Designing a minibinder against a bacterial periplasmic membrane protein

The target is a bacterial periplasmic membrane protein: MRNEAMDQEKFAKVEITNADELWEWFAKNHAQDESIWLVTWKAVNRDKYTTRDQVLDALIAYGWIDGRRLKLDDDRTMQLLSKRKQQAWAASYQIRARKLIEDGRMTEHGLAAIEEAKASGKWDEMAHVDALQEPEDLITEIRAWRANEWWSTAAQSYKRNVLRWIAGAKKPETRAKRVTIVAEHAGRGEKVPQY

The starting binder: SNEPLTLDELIQDYFEDALIRKGLADIDPGARAALRARTREAAHAAVAEHRQYLRDQGEDPEEGLEAEFANEIFPAVFEEVLRQ

Computed backbone of the complex, before any changes:
Amino acid sequence: MRNEAMDQEKFAKVEITNADELWEWFAKNHAQDESIWLVTWKAVNRDKYTTRDQVLDALIAYGWIDGRRLKLDDDRTMQLLSKRKQQAWAASYQIRARKLIEDGRMTEHGLAAIEEAKASGKWDEMAHVDALQEPEDLITEIRAWRANEWWSTAAQSYKRNVLRWIAGAKKPETRAKRVTIVAEHAGRGEKVPQY
Amino acid sequence: SNEPLTLDELIQDYFEDALIRKGLADIDPGARAALRARTREAAHAAVAEHRQYLRDQGEDPEEGLEAEFANEIFPAVFEEVLRQ
Repeated sequence: MRNEAMDQEKFAKVEITNADELWEWFAKNHAQDESIWLVTWKAVNRDKYTTRDQVLDALIAYGWIDGRRLKLDDDRTMQLLSKRKQQAWAASYQIRARKLIEDGRMTEHGLAAIEEAKASGKWDEMAHVDALQEPEDLITEIRAWRANEWWSTAAQSYKRNVLRWIAGAKKPETRAKRVTIVAEHAGRGEKVPQY
Repeated sequence: SNEPLTLDELIQDYFEDALIRKGLADIDPGARAALRARTREAAHAAVAEHRQYLRDQGEDPEEGLEAEFANEIFPAVFEEVLRQ
């Protein structure tokens, strides 16, 4: 109980009523190490509403990322905003980053976050799934089970699902199991049952 | 302490945001209600599937759900509902 009260006061609350206020906040504060609770008004309050697209544009432009949302009251929510560190880049965030660059709205700080993500592999992690790029361990196991032909003709939607499942493994041993399961089923000419 | 939004609260808020972004904020009230009902039903089904996926892996079914919902589940559900 006492720790919860301290946790609620740990990060500053920053309220906005439009996108410009968020861009101004980042211009002044983007370098701080501390996360914030971004307070925004729900969409029913149209004169104070900042769209999700507008929030994402600003935070990506300055190398930050959104986290979980909490209820503040009946009309407002608060969302954790933090400097981006180790998070993988979802395809939608990559597309938005490219658009920000094209529009001249990306800052050097957002570019630095992208460069760091490319160097650490966090930029490309999910792109392999979306492009149906089989990882080498899966290719090796599919070959070992003599499943190349079946796999080559399997539906793209099935391939995407199992590649996402493999990529979602948090532990190396879990990943290895998933690769084996996918390849073994392919060797029998069948899908993994939950897909 | 502040509480998380419930799934229905998240669905409602993201649905309203999506309508605004698509230029659909002023559609016929009956069509809006039908779209919301289909979106809600599909969102609950998708979340249930995601939770089962995590249970099958021996993980906490609630782990990272809000971020997954915002970034992946709801957008996919809404686009599919709009298609048909």

All structures and outcomes described here are computed predictions, and none has been verified by measurement.

Problem: The starting binder is the first reference. Its E9 forms a salt bridge with target K71, and its Q57 grazes target T174 and R178. Does E9K/Q57Y undermine what the reference does well?

Solution: Yes, predicted binding is far worse, and the reference stays. No reliable bound arrangement emerges. Placing lysine opposite target K71 probably turns attraction into repulsion, although Q57Y may contribute.

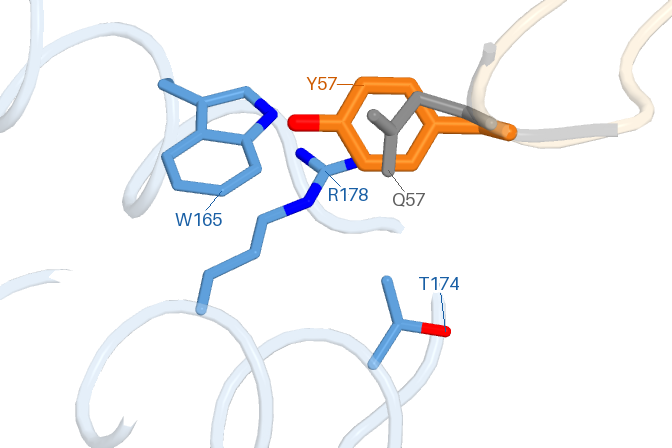
Binder replacement Q57Y is overlaid on the earlier pose, with the old side chain gray, the new one orange and target W165, T174 and R178 blue. Each close-up shows one of several predicted models, with close polar atoms joined by dashes; the text counts only contacts that most of the models share.

Problem: Binder loop residue N2 rests against target L70 and M78 and hydrogen-bonds to the K71 backbone. Binder A25 brushes target R46. Does N2L/A25V make the association less stable?

Solution: No, predicted stability is about the same, and neither replacement is kept. Binder L2 meets target L72 and M78 and bonds through its backbone to target Q8, while binder V25 contacts target R46. These gains may just offset the lost bond to K71.

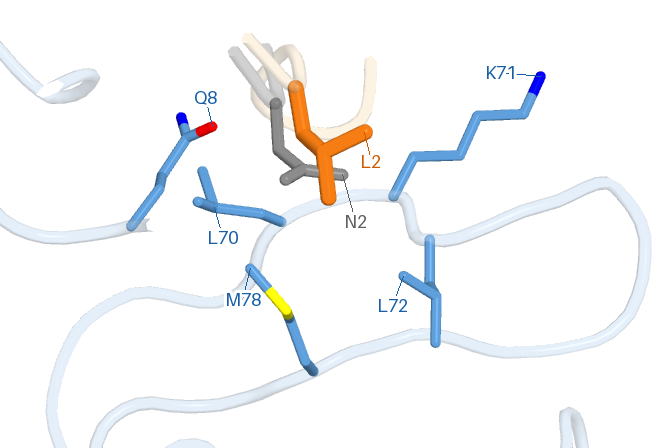
Binder replacement N2L is shown with target Q8, L70, K71, L72 and M78.

Problem: Binder P4 lies against target L70, and binder N71, in helix 3, hydrogen-bonds to target R52 and Y93. Following P4L/N71Y, how does the design compare with the reference?

Solution: It is predicted to bind comparably, so the reference stays. The pose shifts, with binder L4 still on target L70 and binder Y71 bonding to target D66 and Y93. Tyrosine seems to trade one polar partner for another.

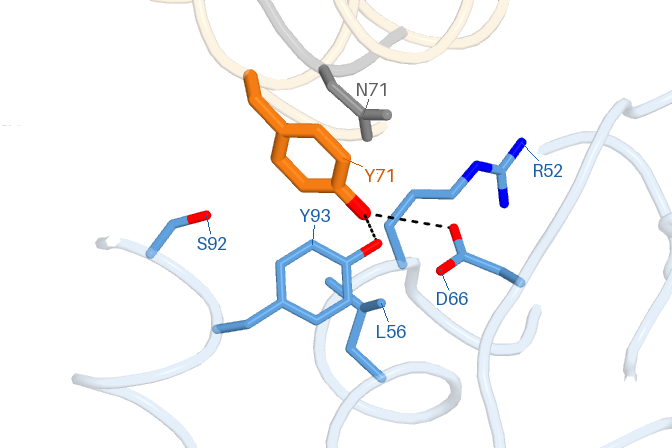
Binder replacement N71Y is shown with target R52, D66 and Y93.

Problem: A67, E68 and A76, in binder helix 3, make no lasting contact with the target. Does A67P/E68Y/A76V undermine the reference's strengths?

Solution: No, it builds on them with better predicted binding and becomes the reference. In a shifted pose, binder P67 sits against target G67 and binder Y68 hydrogen-bonds to target R164, while binder V76 has no steady partner. Glycine leaves room for a proline ring, and tyrosine offers a far-reaching hydroxyl, so both plausibly help, though their effects are not separated.

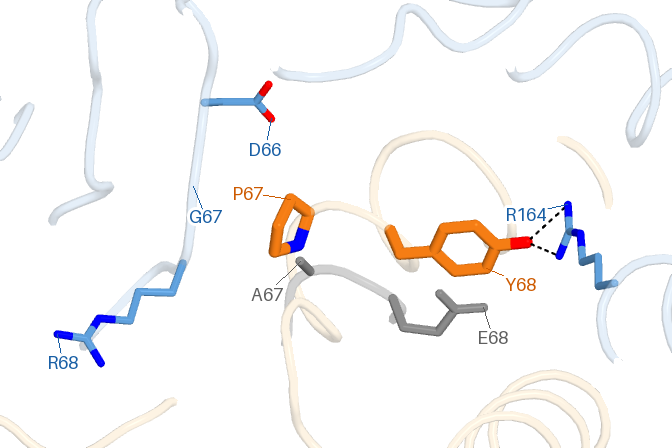
Binder replacements A67P/E68Y are shown with target D66, G67, R68 and R164.

Problem: Binder P4 touches target L70, and binder N71 now hydrogen-bonds to target R52, D66 and Y93. Does P4W/N71R make the association less stable?

Solution: Yes, the modelled association is less stable, and the pair is dropped. Binder W4 spreads across target E4, R68 and L70, but binder R71 merely leans on target Y93. Losing asparagine's hydrogen bonds probably outweighs the added surface.

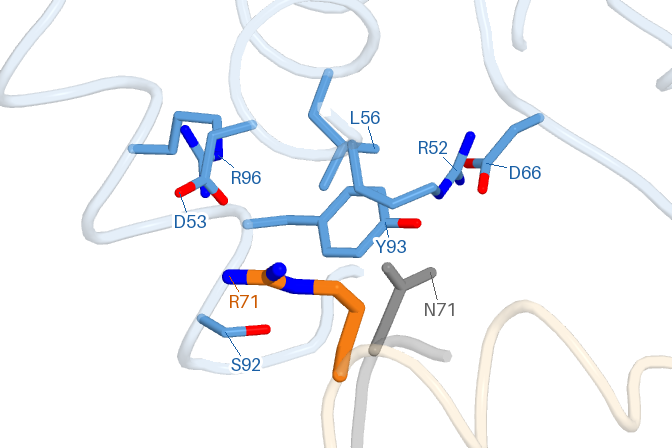
Binder replacement N71R is shown with target R52, D66, Y93 and R96.

Problem: Binder L5 nestles among target R69, L70, K71 and T77. Binder E66 lies along target R68 and R69, bonding to the latter's backbone, and binder E72 touches target A90 and bonds to target S92. How does L5I/E66L/E72L compare with the reference?

Solution: It is predicted to bind far worse and is discarded. Its position on the target is uncertain. Leucine cannot make either glutamate's side-chain hydrogen bonds, a likely cause, though isoleucine's different branching may also matter.

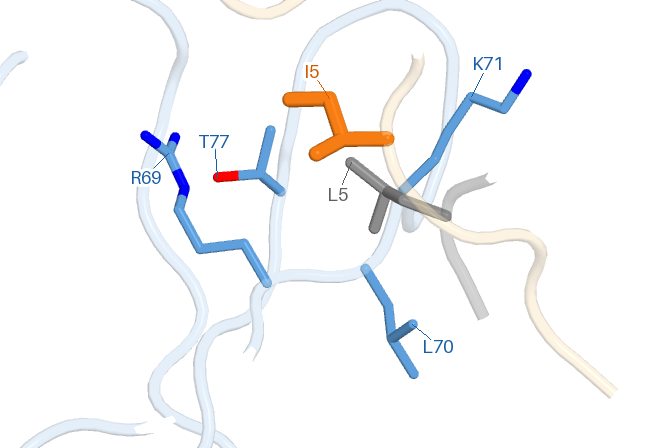
Binder replacement L5I is shown with target R69, L70, K71 and T77.

Problem: Binder E3 pairs backbone to backbone with target K71. Binder D17, in helix 1, touches target Y49 and R52, hydrogen-bonding to the former and to the latter's backbone. Does E3W/D17Q undermine what the reference does well?

Solution: Yes, predicted binding is worse, and the reference stands. Binder W3 keeps the backbone pairing. Binder Q17 still bonds to target R52 but loses the bond to Y49, suggesting that the shorter, charged aspartate fits better. A cost from tryptophan cannot be excluded.

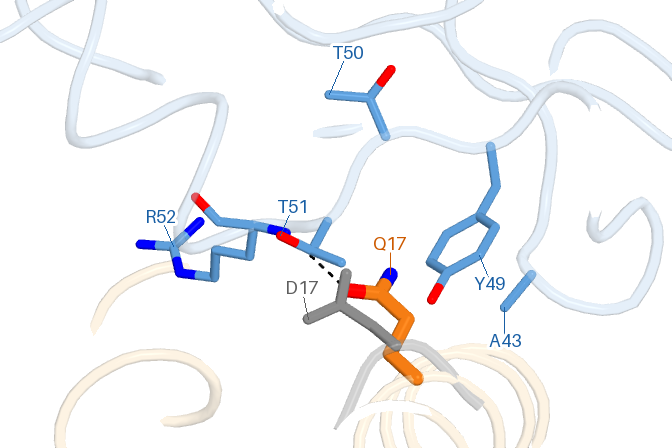
Binder replacement D17Q is shown with target A43, Y49 and R52.

Problem: Binder N2 contacts target L70, M78 and the K71 backbone, while binder D17 bonds to target Y49 and R52. Does N2Y/D17I destabilize the association?

Solution: Yes, predicted stability falls sharply, and neither replacement is kept. Binder Y2 reaches target K13, L70, L72 and M78, but binder I17 only skims target Y49, and binder I20 loses that residue. The likely problem is that isoleucine's side chain cannot accept hydrogen bonds, which loosens this stretch of helix 1.

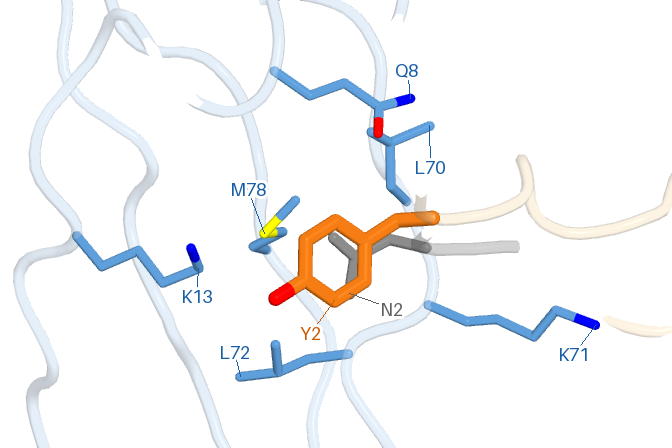
Binder replacement N2Y is shown with target Q8, K13, L70, L72 and M78.

Problem: Binder Y53, in helix 2, lies against target R164 and W165, and binder E72 engages target A90 and S92. Following Y53A/E72F, how does binding compare with the reference?

Solution: It is predicted to be comparable, and the reference stays. The pose shifts, with binder A53 touching target Q194 and binder F72 grazing target R164. New contacts from binder D13 to target K42 and A43 may compensate for those lost.

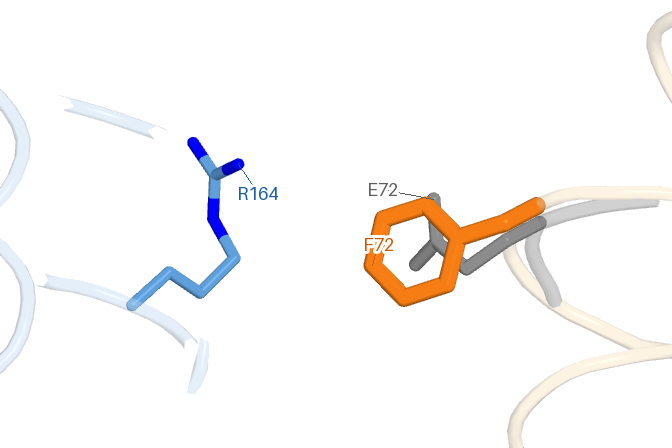
Binder replacement E72F is shown near target R164, with the old binder overlaid on the new pose.

Problem: Binder E16 just reaches target A43, and binder P67 sits on target G67. Does E16F/P67K undermine the reference's strengths?

Solution: No, it is predicted to keep pace, and is not adopted. In a shifted pose, binder F16 covers target A43 and V44, and binder K67 forms a salt bridge with target D66. Binder E49 and Y53 lose contacts with target N161 and R164, perhaps cancelling the gains.

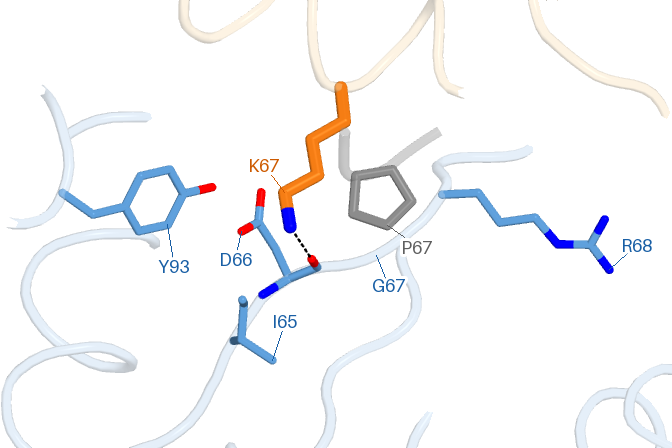
Binder replacement P67K is shown with target D66, G67 and R68.

Problem: Binder N2 lies by target L70, K71 and M78, whereas binder L10 has no regular target partner. Does N2H/L10F make the association less stable?

Solution: Yes, computed stability drops, and the reference remains. Binder H2 keeps asparagine's contacts and adds target Q8 and L72, while binder F10 stays unengaged. These local contacts do not explain the decline. The bulkier phenylalanine might disturb the binder's helices, since contacts with target R52, G67 and N161 are lost elsewhere.

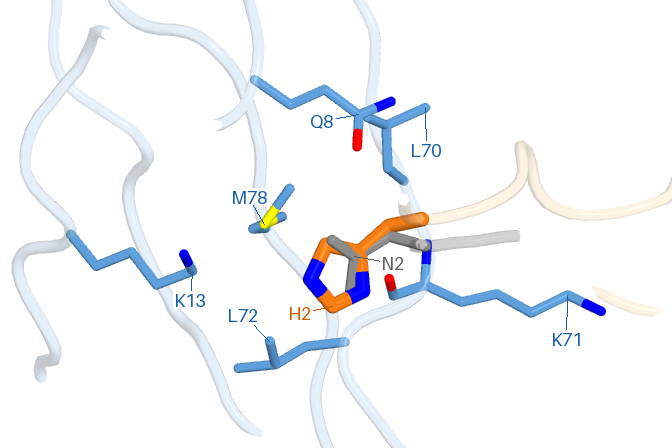
Binder replacement N2H is shown with target Q8, L70, K71, L72 and M78.

Problem: Binder R21, in helix 1, touches target T51 and forms a salt bridge with target D53. Binder E16 brushes target A43, and binder E59 makes no lasting contact. How does E16D/R21Y/E59R compare with the reference?

Solution: It is expected to bind comparably and is not kept. Binder Y21 rests against target D53, while binder D16 and R59 add no contacts. The lost salt bridge therefore appears dispensable.

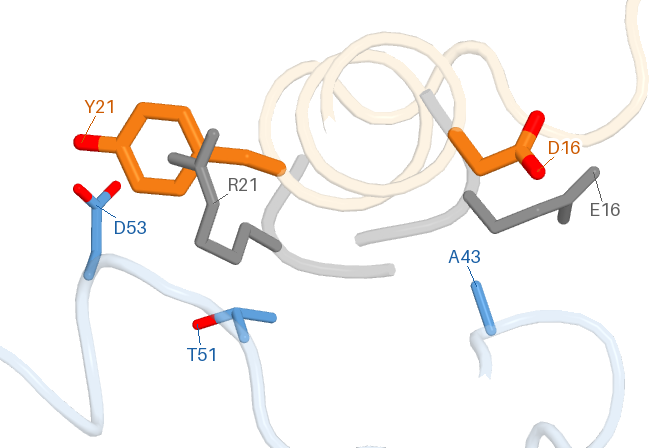
Binder replacements E16D/R21Y are shown with target A43, T51 and D53.

Problem: Binder E66 and P67 lie along the target strand from G67 to R69, with the glutamate bonding to its backbone. Does E66R/P67K undermine what the reference does well?

Solution: Yes, predicted binding is worse, and the pair is dropped. Neither new residue holds a target contact, and binder Y68 loses its bond to target R164. Since P67K is tolerated alongside E16F, suspicion falls on E66R, which brings positive charge toward target R68 and R69.

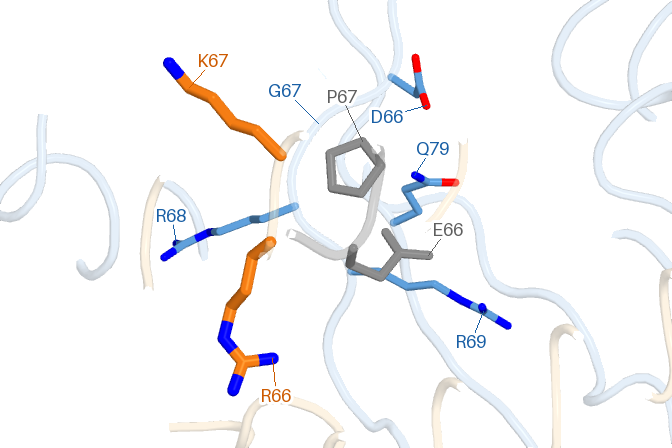
Binder replacements E66R/P67K are shown with target D66, G67, R68 and R69.

Problem: Binder R21 contacts target T51 and pairs with target D53, while binder loop residue E59 has no steady partner. Does R21E/E59L make the association less stable?

Solution: No, the predicted association is more stable, and this design becomes the reference. The pose shifts, and binder E21 hydrogen-bonds to target Y49. Binder D13 gains a salt bridge with target K42, although binder E3 and E9 lose their bonds to target K71. The new seating may explain the gain, and an indirect role for binder L59, still out of contact, remains possible.

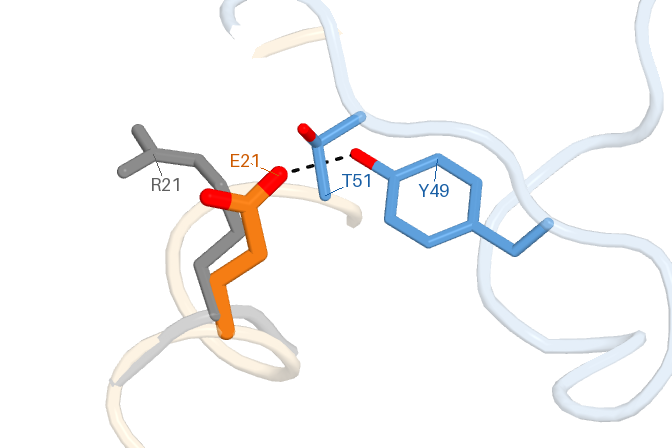
Binder replacement R21E is shown with target Y49 and T51, with the old binder overlaid on the new pose.

Problem: Binder N2 now contacts target Q8 and M78, and binder D13, in helix 1, forms a salt bridge with target K42. Following N2H/D13Y, how does the design compare with the reference?

Solution: It is predicted to bind far better and becomes the reference. Binder H2 fits among target Q8, L70, K71, L72 and M78, bonding to the K71 backbone. Binder Y13 lies against target R69 and T77 and hydrogen-bonds to that arginine. Binder E3 and E9 regain their bonds to target K71. Both rings seem to secure the same target strands, but N2H/L10F fares worse, so any benefit from histidine probably depends on context.

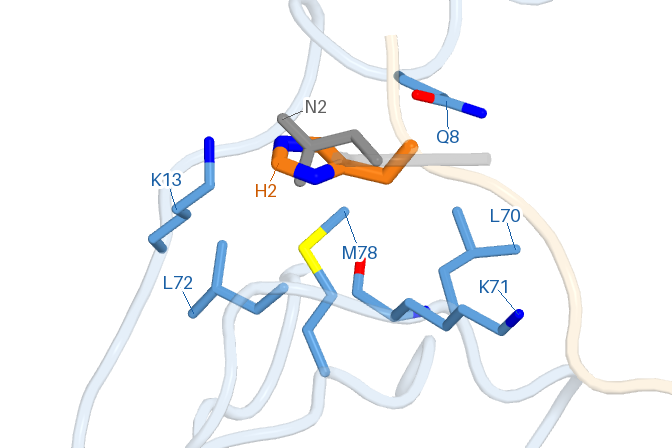
Binder replacement N2H is shown with target Q8, K13, L70, K71, L72 and M78.

Problem: Binder E66 bonds to the target R69 backbone. Binder E72 bonds to target S92 and, through its own backbone, to R160, while lying near the target's like-charged D130. Binder P75 grazes target R52. Does E66N/E72L/P75I undermine the reference's strengths?

Solution: Yes, predicted binding is far worse, and the reference stays. No dependable placement emerges. Because Y53A/E72F is tolerated, losing E66 is the stronger suspect, though leucine at binder position 72 or removing proline from helix 3 could also hurt.

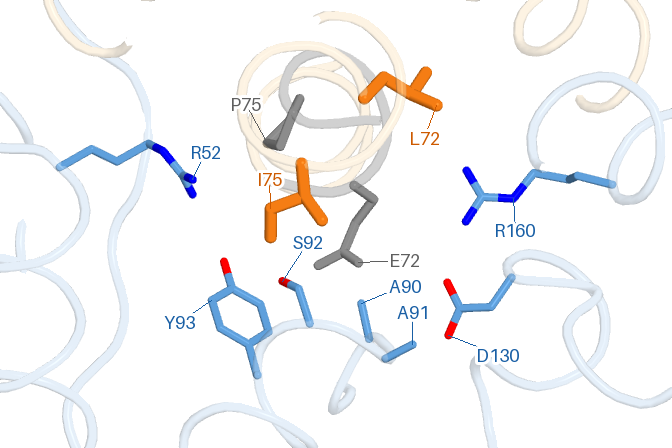
Binder replacements E72L/P75I are overlaid on the earlier pose, with target R52, A90, S92, D130 and R160.

Problem: Late in helix 3, binder V76 touches target Q156, and binder E80 contacts target A155 and hydrogen-bonds to target Q156 and S157. Does V76S/E80S make the association less stable?

Solution: No, predicted stability is about the same, and the reference is retained. Neither short serine keeps a target contact, which suggests that this patch contributes little.

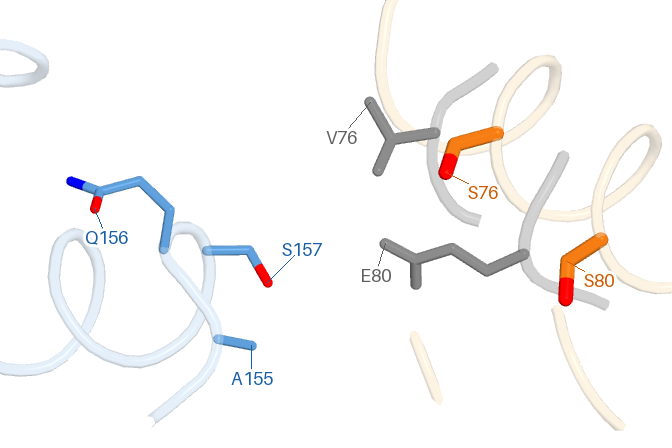
Binder replacements V76S/E80S are shown with target A155, Q156 and S157.

The best design overall carries N2H/D13Y/R21E/E59L/A67P/E68Y/A76V. It has a confidently modelled interface and is predicted to bind far better than the start: SHEPLTLDELIQYYFEDALIEKGLADIDPGARAALRARTREAAHAAVAEHRQYLRDQGLDPEEGLEPYFANEIFPVVFEEVLRQ

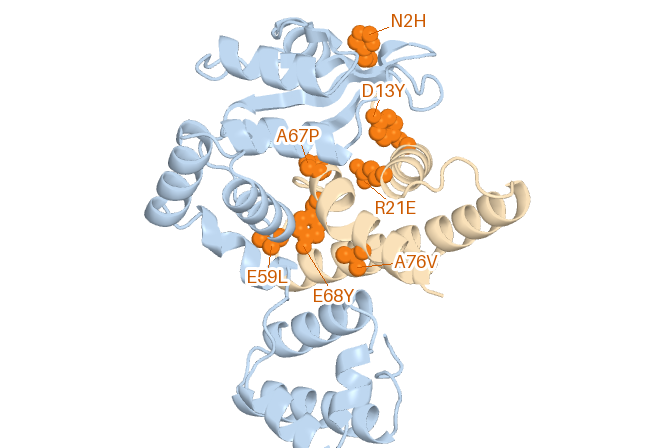
The final complex is shown with the target pale blue, the binder pale orange and side chains that differ from the start as orange spheres.

The predictions favor a binder that grips the target strand from G67 to L72. On the binder, this means H2 and an aromatic, hydrogen-bonding Y13 together, backbone pairing at position 3, hydrophobic L5 and acidic E9 opposite target K71. Binder E66 and compact P67 hold the strand's other end, and nearby Y68 reaches target A90, M126, V129 and D130 in the final pose.

They also favor hydrogen-bonding side chains around target Y49, R52, D66 and Y93, particularly aspartate at binder position 17 and a neutral polar residue at 71. Binder E21 ends up bonding to the backbone of target R52 and D53, despite the like charge.

Most of these preferences are inferred from grouped replacements. The predictions argue against positive charge at binder positions 9, 66 and 71, and against hydrophobic side chains at 17 and 66. Added bulk at binder positions 2 and 4 does not appear to repay the loss of central hydrogen bonds.